# Antibody substitutions at the surface of archaeal ribosomal protein uL29

An exposed aspartate, next in sequence to an arginine, marked the site on the target, the archaeal large ribosomal subunit protein uL29. All structures and binding effects described here came from calculation rather than experiment.

Target sequence: MAVLRIKEIRDMEDRVLKEKVYQLQAELVKENSVSRRSGKNINTGRIKELKKAIARLLTVLKERGAS

Starting antibody Fv: VH: EVQLVQSGAEVKKPGASVKVSCKASGFNLKYYYIHWVRQRPGQGLEWIGWILPKEGSAMFDPKFQGKARITVDASISTAYLELSRLRSDDTAVYYCSRGQPYYWGQGTLVTVSS VL: AVVMTQTPLSLPVTLGQPASISCKSSQSWQVSILYSIFNWFQQRPGQSPKRLIYLISLRSSGVPDRFSGSGSGTDFTLKISRVEAEDLGVYYCWQRQHNPSTFGQGTKLEIK

Predicted starting complex, target first:
Amino acid sequence: MAVLRIKEIRDMEDRVLKEKVYQLQAELVKENSVSRRSGKNINTGRIKELKKAIARLLTVLKERGAS
Amino acid sequence: EVQLVQSGAEVKKPGASVKVSCKASGFNLKYYYIHWVRQRPGQGLEWIGWILPKEGSAMFDPKFQGKARITVDASISTAYLELSRLRSDDTAVYYCSRGQPYYWGQGTLVTVSS
Amino acid sequence: AVVMTQTPLSLPVTLGQPASISCKSSQSWQVSILYSIFNWFQQRPGQSPKRLIYLISLRSSGVPDRFSGSGSGTDFTLKISRVEAEDLGVYYCWQRQHNPSTFGQGTKLEIK
């Protein structure tokens, strides 16, 4: 997955930000499900990246009052 | 409702300056890119530049570098385009817009003639 | 700066028929598949521009589904499956993937 930089996120419309949050949250659920089934933290780097991207998106939405 | 309302038409002489305003409502101007675009009579759209007020950063098309200045007064939710050393070929409608421009101002006609 | 070349510059159409507008960029879109800033704008006579398509292929709110956008790399296309009278005007492609942002020259869609 490509890294979303804060500059790119700030360029998105509110609806696009919300759609990306939904998409990444769904991906995070999928990755957590894989990790639990394996009994190991197989995708810890990817889970960390997804969480960071979601946090950045939510931060910009909050700044804009669009949550 | 998101709105961008621009200042009224201007008539200027060559060599003068003009400052067009773009008042934002329905959103916090600080957190969005604001673009300026011009359209000369019978011609296409030309991108001038953008400002991102939160970062205090702006970017311009090279042909407007040194001619255009984009500023924001966040206290009154207003962006400005200032053009200096006006020439007759600067006669155009000037638009402000938000983001990946979805919301557009109504345009401001600037006429430069002697 | 990235040059956006539209073809054709004038597109005479018969109402009810399809129309297709090409936009070719002088540089490739290879940076991020999640965020490709390429839009199509419509400008009807006497009006401000209106965004039809953003992120290459997403329709803006209220844009009829007869409009579609596609493309990758350097080649982008706007299609109108069935031209209506309200579609007449000038269409611009626009990019913000590279600085400075640039518009194509415009394509005038007009009655044959």
């Amino acid at each position: 997955m490509a890294v979303l930089r804060i500059k790119e996120i700030r360029d998105m419309e509110d609806r696009v930000l919300k759609e990306k949050v939904y998409q990444l949250q769904a991906e995070l659920v999928k990755e957590n499900s894989v990790s639990r089934r394996s009994g190991k933290n197989i995708n810890t780097g990817r889970i960390k990246e997804l969480k960071k991207a979601i946090a950045r998106l939510l931060t910009v939405l909050k700044e804009r009052g669009a949550s | 409702e998101v709105q961008l309302v621009q200042s009224g038409a201007e008539v200027k002489k060559p060599g003068a300056s003009v400052k067009v305003s773009c008042k934002a409502s329905g959103f916090n101007l600080k957190y969005y890119y604001i673009h300026w675009v011009r359209q000369r009579p019978g011609q296409g759209l030309e991108w001038i530049g953008w400002i991102l007020p939160k970062e205090g950063s702006a970017m311009f098309d090279p042909k407007f570098q040194g001619k255009a200045r984009i500023t924001v007064d966040a206290s009154i939710s207003t962006a400005y385009l200032e053009l200096s050393r006006l020439r007759s070929d600067d006669t155009a409608v000037y638009y402000c817009s938000r983001g990946q421009p979805y919301y557009w101002g109504q345009g401001t006609l600037v006429t430069v003639s002697s | 700066a990235v040059v956006m070349t539209q073809t054709p510059l004038s597109l005479p159409v018969t109402l009810g028929q399809p129309a297709s507008i090409s936009c070719k960029s002088s540089q490739s879109w290879q940076v991020s598949i999640l965020y490709s800033i390429f839009n199509w704008f419509q400008q009807r006579p006497g009006q401000s521009p209106k965004r039809l398509i953003y992120l290459i292929s997403l329709r803006s709110s209220g844009v009829p589904d007869r409009f579609s956008g596609s493309g990758s790399g350097t080649d982008f296309t706007l299609k109108i499956s069935r031209v209506e009278a309200e579609d007449l005007g000038v269409y611009y492609c626009w990019q913000r993937q590279h600085n400075p942002s640039t518009f194509g020259q415009g394509t005038k869609l007009e009655i044959k």

Binder residues are labelled HC (heavy chain) or LC (light chain) and numbered sequentially along each chain; unlabelled residues belong to the target. Each variant was built on, and compared with, the template, meaning the best design so far.

## CDR-H1 and its neighbours

HC Y31I/R98N with LC Y35F underperformed badly in silico. HC Y31 had rested against E63 and R64, HC R98 had grazed E13, and LC Y35 had lain on M12 and hydrogen-bonded to the E8 backbone. No reliable pose emerged, so the new contacts were unknown.

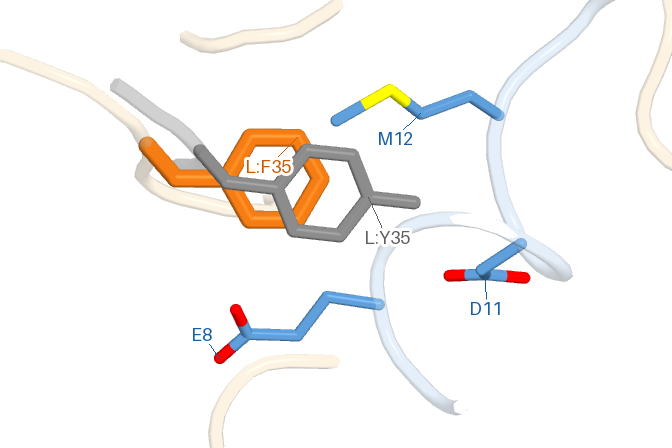
LC Y35F near E8, D11 and M12, overlaid on the template pose, with the old side chain gray, the new one orange and target residues blue. In every panel, a dashed line is a polar contact in that particular model; the discussion ignores those that don't recur across predictions.

HC Y31D/Y33N/L52E was predicted to bind more weakly. It removed the ring beside E63 and R64 and the one covering R10 and D11. The pose was uncertain, but small polar residues may have covered this surface poorly.

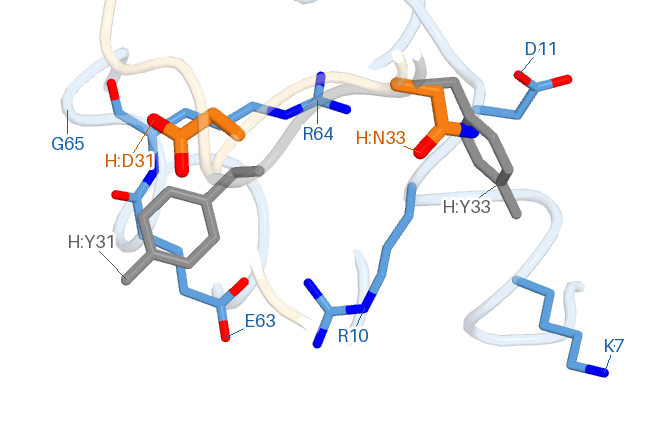
HC Y31D/Y33N near R10, D11, E63 and R64, overlaid on the template pose.

With HC Y32T/Y103W and LC Y54F, the modelled interaction got much weaker. HC Y32 had hydrogen-bonded to D14 and leaned on R64, while framework residue LC Y54 had touched V16. Threonine may have been too short to replace tyrosine, though no dependable pose confirmed this.

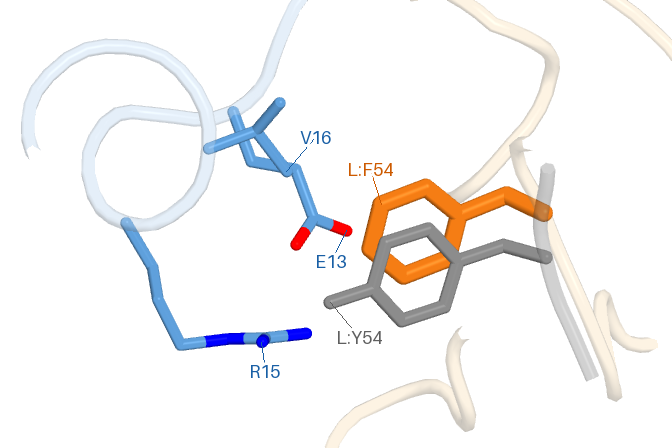
LC Y54F with E13, R15 and V16.

HC K54N/Y102D with LC Y35F was predicted to diminish binding sharply. HC K54 had lain against R10 and E63, and HC Y102 had brushed E13. An aspartate near E13 might have been repelled, but the binder could not be placed with confidence.

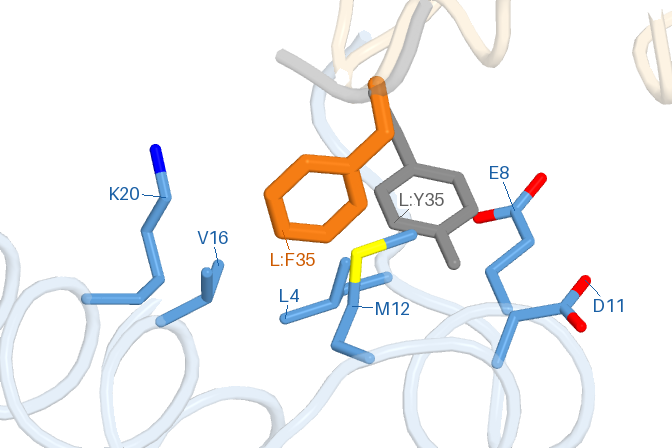
LC Y35F with E8, D11, M12 and K20.

HC Y32E/Y33I/L52W also underperformed by a wide margin in silico. It put an acid at the position facing D14 and a bulky ring where leucine had just reached R10. Repulsion and crowding were plausible, although the pose was unresolved.

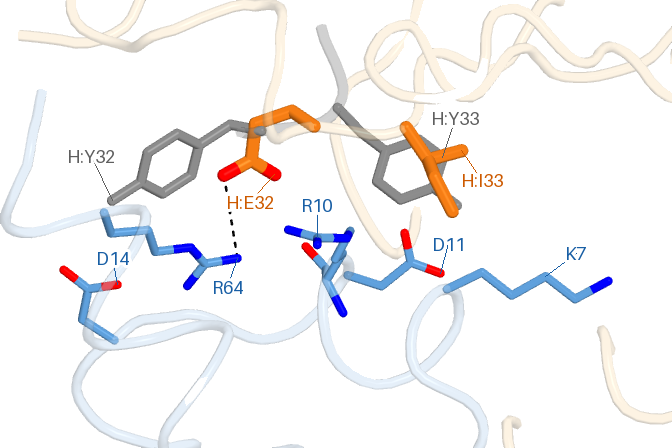
HC Y32E/Y33I with R10, D11, D14 and R64.

Far weaker binding was predicted for HC Y31I/Y32K with LC R96T. Both tyrosines beside R64 were removed, as was the CDR-L3 arginine that had formed a salt bridge with D11. Without a credible pose, these losses could not be weighed separately.

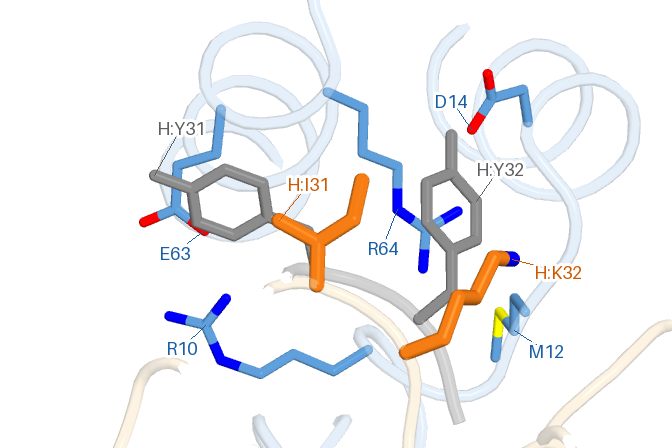
HC Y31I/Y32K with D14, E63 and R64.

## CDR-H2 and the surface around R10

The modelled interaction weakened with HC K54H/Y103N and LC R96N. Histidine would have eased the like-charge approach of HC K54 to R10, but asparagine could not preserve the LC R96 salt bridge to D11. This pose, too, was uncertain.

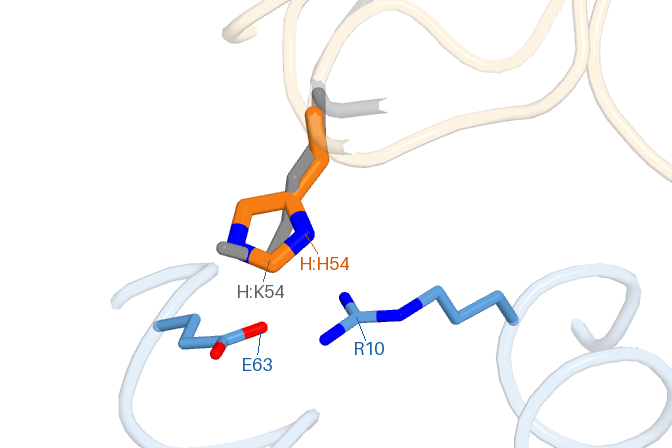
HC K54H with R10 and E63.

HC S57E/G99T with LC I37R outperformed the template in silico. HC E57 formed a salt bridge with K7, where serine had made no steady contact, and LC R37 formed one with D11, which isoleucine had only grazed. HC T99 lightly touched D11. The pose shifted, bringing HC Y33 and HC L52 onto K7 but costing the hydrogen bonds from HC Y31 to R64 and HC Y32 to D14. Better charge pairing probably outweighed those losses, and this variant became the template.

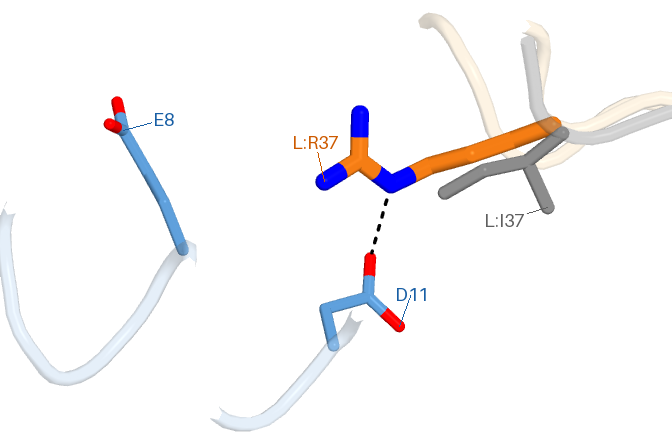
LC I37R with E8 and D11, the earlier binder overlaid on the new pose.

HC E55W/E57Q with LC L58D was predicted to bind far more weakly. HC W55 still touched R10 but could not keep the glutamate's salt bridge, and HC Q57 lost hold of K7. A new salt bridge from LC D58 to R15 apparently did not compensate for neutralizing CDR-H2's acids.

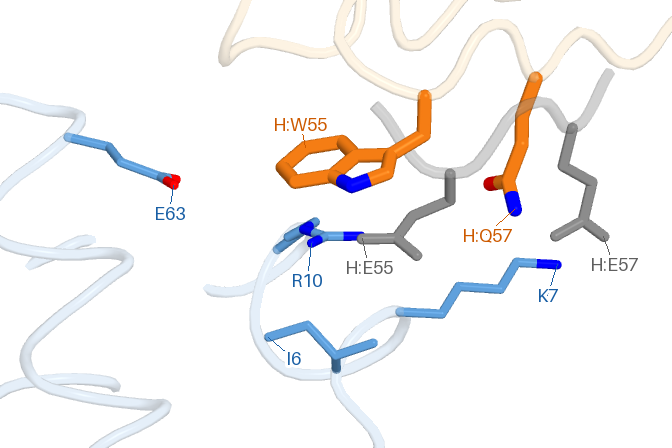
HC E55W/E57Q with I6, K7, R10 and E63.

For HC K54E/Q100R with LC L34F, the modelled interaction got substantially weaker. HC E54 gained a salt bridge to R10, but HC E55 lost its own. HC R100 reached further than glutamine, coming close to the similarly charged R64, and HC Y32 lost contact with that residue. Packing of LC F34 on V16 and E19 seemingly could not offset this.

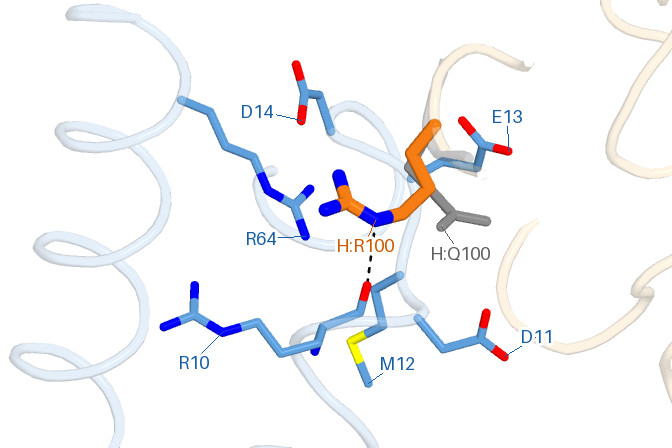
HC Q100R with R10, D11, M12, E13 and R64.

## The loops surrounding D11

HC Y33F with LC Y35L/R96K left predicted binding essentially unchanged. HC F33 still covered R10 and D11 but lost the hydrogen bond to the K7 backbone. LC L35 exchanged M12 and K20 contacts for E8, while LC K96 kept the D11 salt bridge, suggesting that either basic residue could serve. The template was retained.

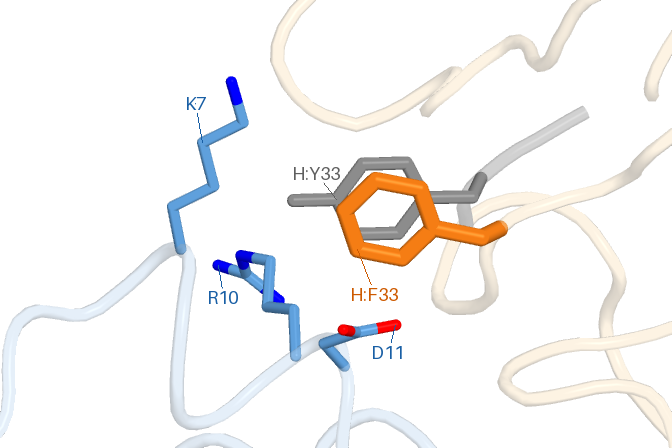
HC Y33F with K7, R10 and D11.

HC Y31W/Y32W/E57P underperformed in silico. The tryptophans kept the tyrosines' contacts with E63 and R64, and HC W31 also reached R10. However, proline gave up the K7 salt bridge and HC E55 lost its bridge to R10, which probably mattered more.

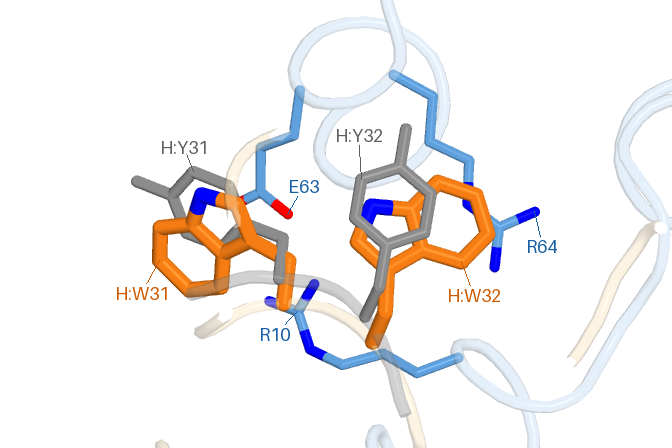
HC Y31W/Y32W with R10, E63 and R64.

A large drop in binding was predicted for HC Y33E/T99N/P101V. HC E33 lost the tyrosine's contacts with K7 and R10 and set a negative charge against D11, a likely source of repulsion. HC N99 gained a hydrogen bond to the M12 backbone, while HC V101 made no steady contact.

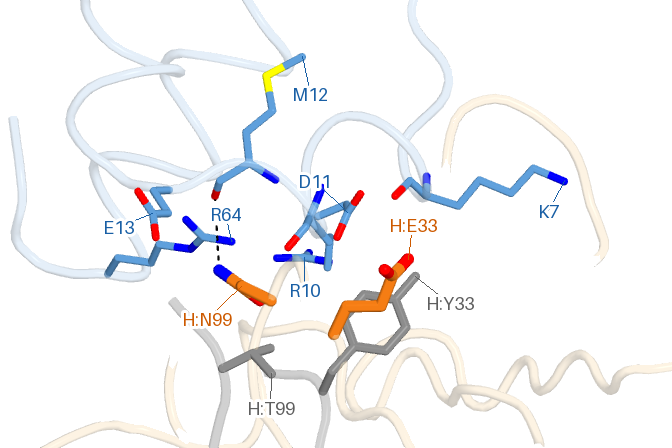
HC Y33E/T99N with K7, R10, D11, M12 and E13.

HC Y33Q with LC Y35K/P100L was predicted to boost binding. HC Q33 preserved the tyrosine's K7 hydrogen bond and its packing on R10 and D11, and added a backbone-to-backbone hydrogen bond with R10. Neither new LC residue touched the target steadily. As the pose shifted, HC Y31 and HC Y32 regained their hydrogen bonds to R64 and D14, although LC R37 no longer packed on D11. The neutral amide may have allowed better seating, but its effect was not isolated. This variant became the template.

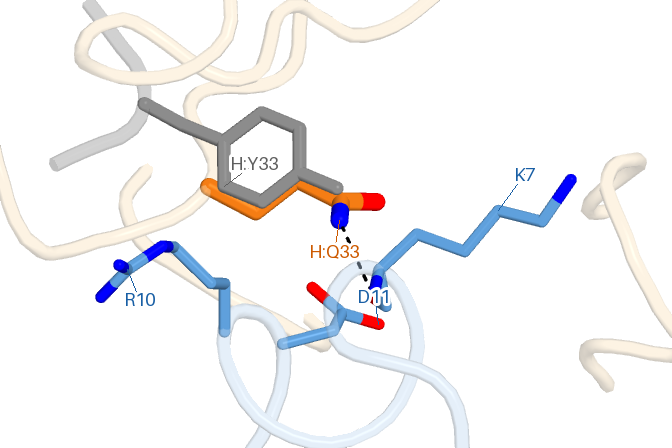
HC Y33Q with K7, R10 and D11.

The modelled interaction got much weaker with HC Q33E/H35F/L52S. An acid again occupied the position facing D11, phenylalanine could not replace the hydrogen bond from HC H35 to D11, and serine shortened a side chain that had rested on K7 and R10. No reliable pose was available to test these explanations.

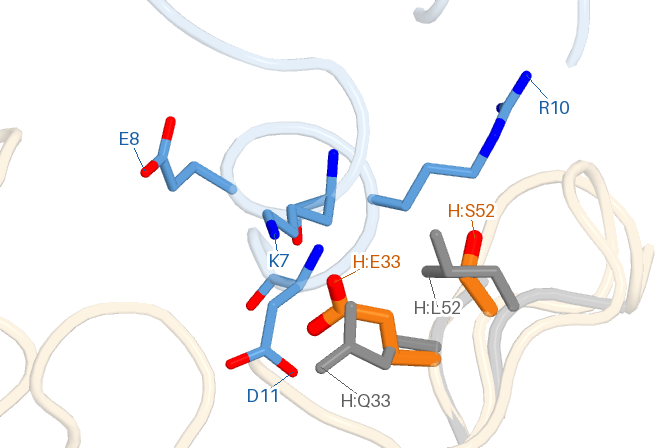
HC Q33E/L52S near K7, R10 and D11, overlaid on the template pose.

## CDR-H3 and the light-chain edge

HC L52Y/T99I with LC L34Y underperformed severely in silico. Isoleucine lacked the hydroxyl of HC T99, which by then hydrogen-bonded to E13, and tyrosine may have crowded K7 and R10. LC L34 had touched E8. The pose was too uncertain to establish a cause.

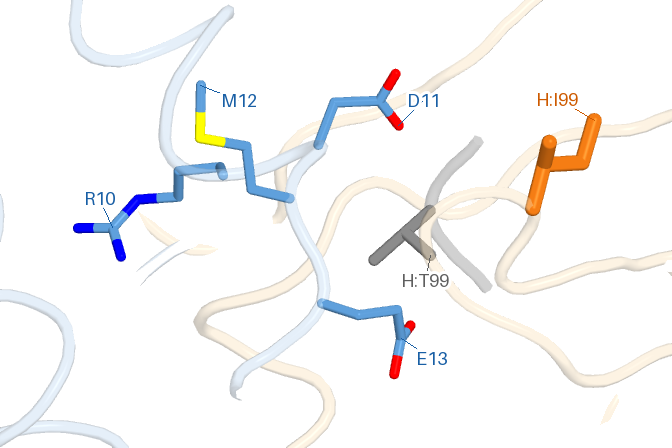
HC T99I near D11, M12 and E13, overlaid on the template pose.

HC Y103L with LC I33L/L34Y performed on a par with the template in silico and was not kept. HC L103 lost contact with E13, LC L33 kept L4 but not K20, and LC Y34 only skimmed E8. These peripheral contacts appeared dispensable, suggesting that the HC substitutions drove the preceding variant's decline.

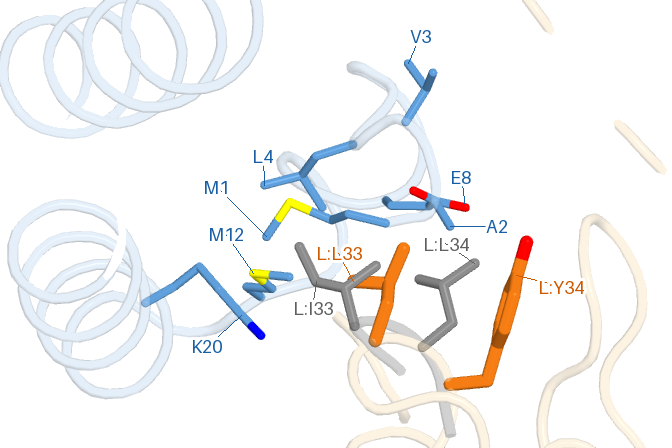
LC I33L/L34Y with L4, E8, M12 and K20.

## The whole interface

The best design carried HC Y33Q/S57E/G99T and LC Y35K/I37R/P100L. It was predicted to bind far more tightly than the starting antibody, with moderate confidence in the modelled interface.

Final sequence: VH: EVQLVQSGAEVKKPGASVKVSCKASGFNLKYYQIHWVRQRPGQGLEWIGWILPKEGEAMFDPKFQGKARITVDASISTAYLELSRLRSDDTAVYYCSRTQPYYWGQGTLVTVSS VL: AVVMTQTPLSLPVTLGQPASISCKSSQSWQVSILKSRFNWFQQRPGQSPKRLIYLISLRSSGVPDRFSGSGSGTDFTLKISRVEAEDLGVYYCWQRQHNLSTFGQGTKLEIK

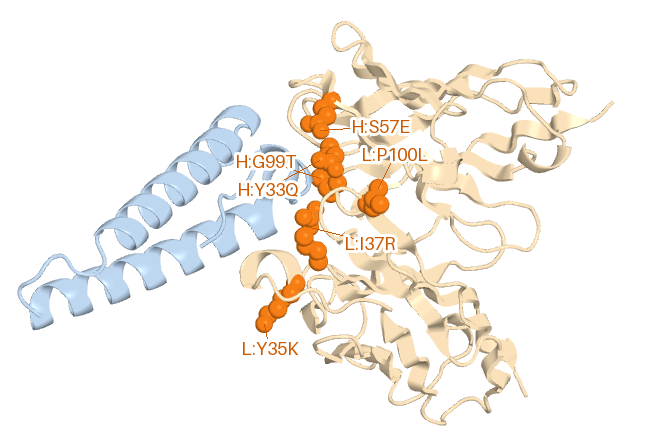
The final complex, with the target pale blue, the binder pale orange and side chains differing from the start as orange spheres.

Because substitutions always came in groups, preferences at single positions remained inferences. The predictions favored surrounding D11 with a basic residue at LC 96, a hydrogen-bonding histidine at HC 35 and a neutral residue at HC 33, where glutamine accompanied the best result and tyrosine or phenylalanine was tolerated. They also favored acids at HC 55 and HC 57 for R10 and K7, leucine at HC 52 against the same pair, and tyrosines at HC 31 and HC 32 along E63, R64 and D14. HC R98 and HC T99 supplied charged and polar partners for E13, whereas the light-chain edge near L4 and E8 was more permissive.

The predictions argued against an acid at HC 33, arginine at HC 100, removing the positive charge at LC 96, and giving up the CDR-H2 salt bridges for bulkier or neutral side chains.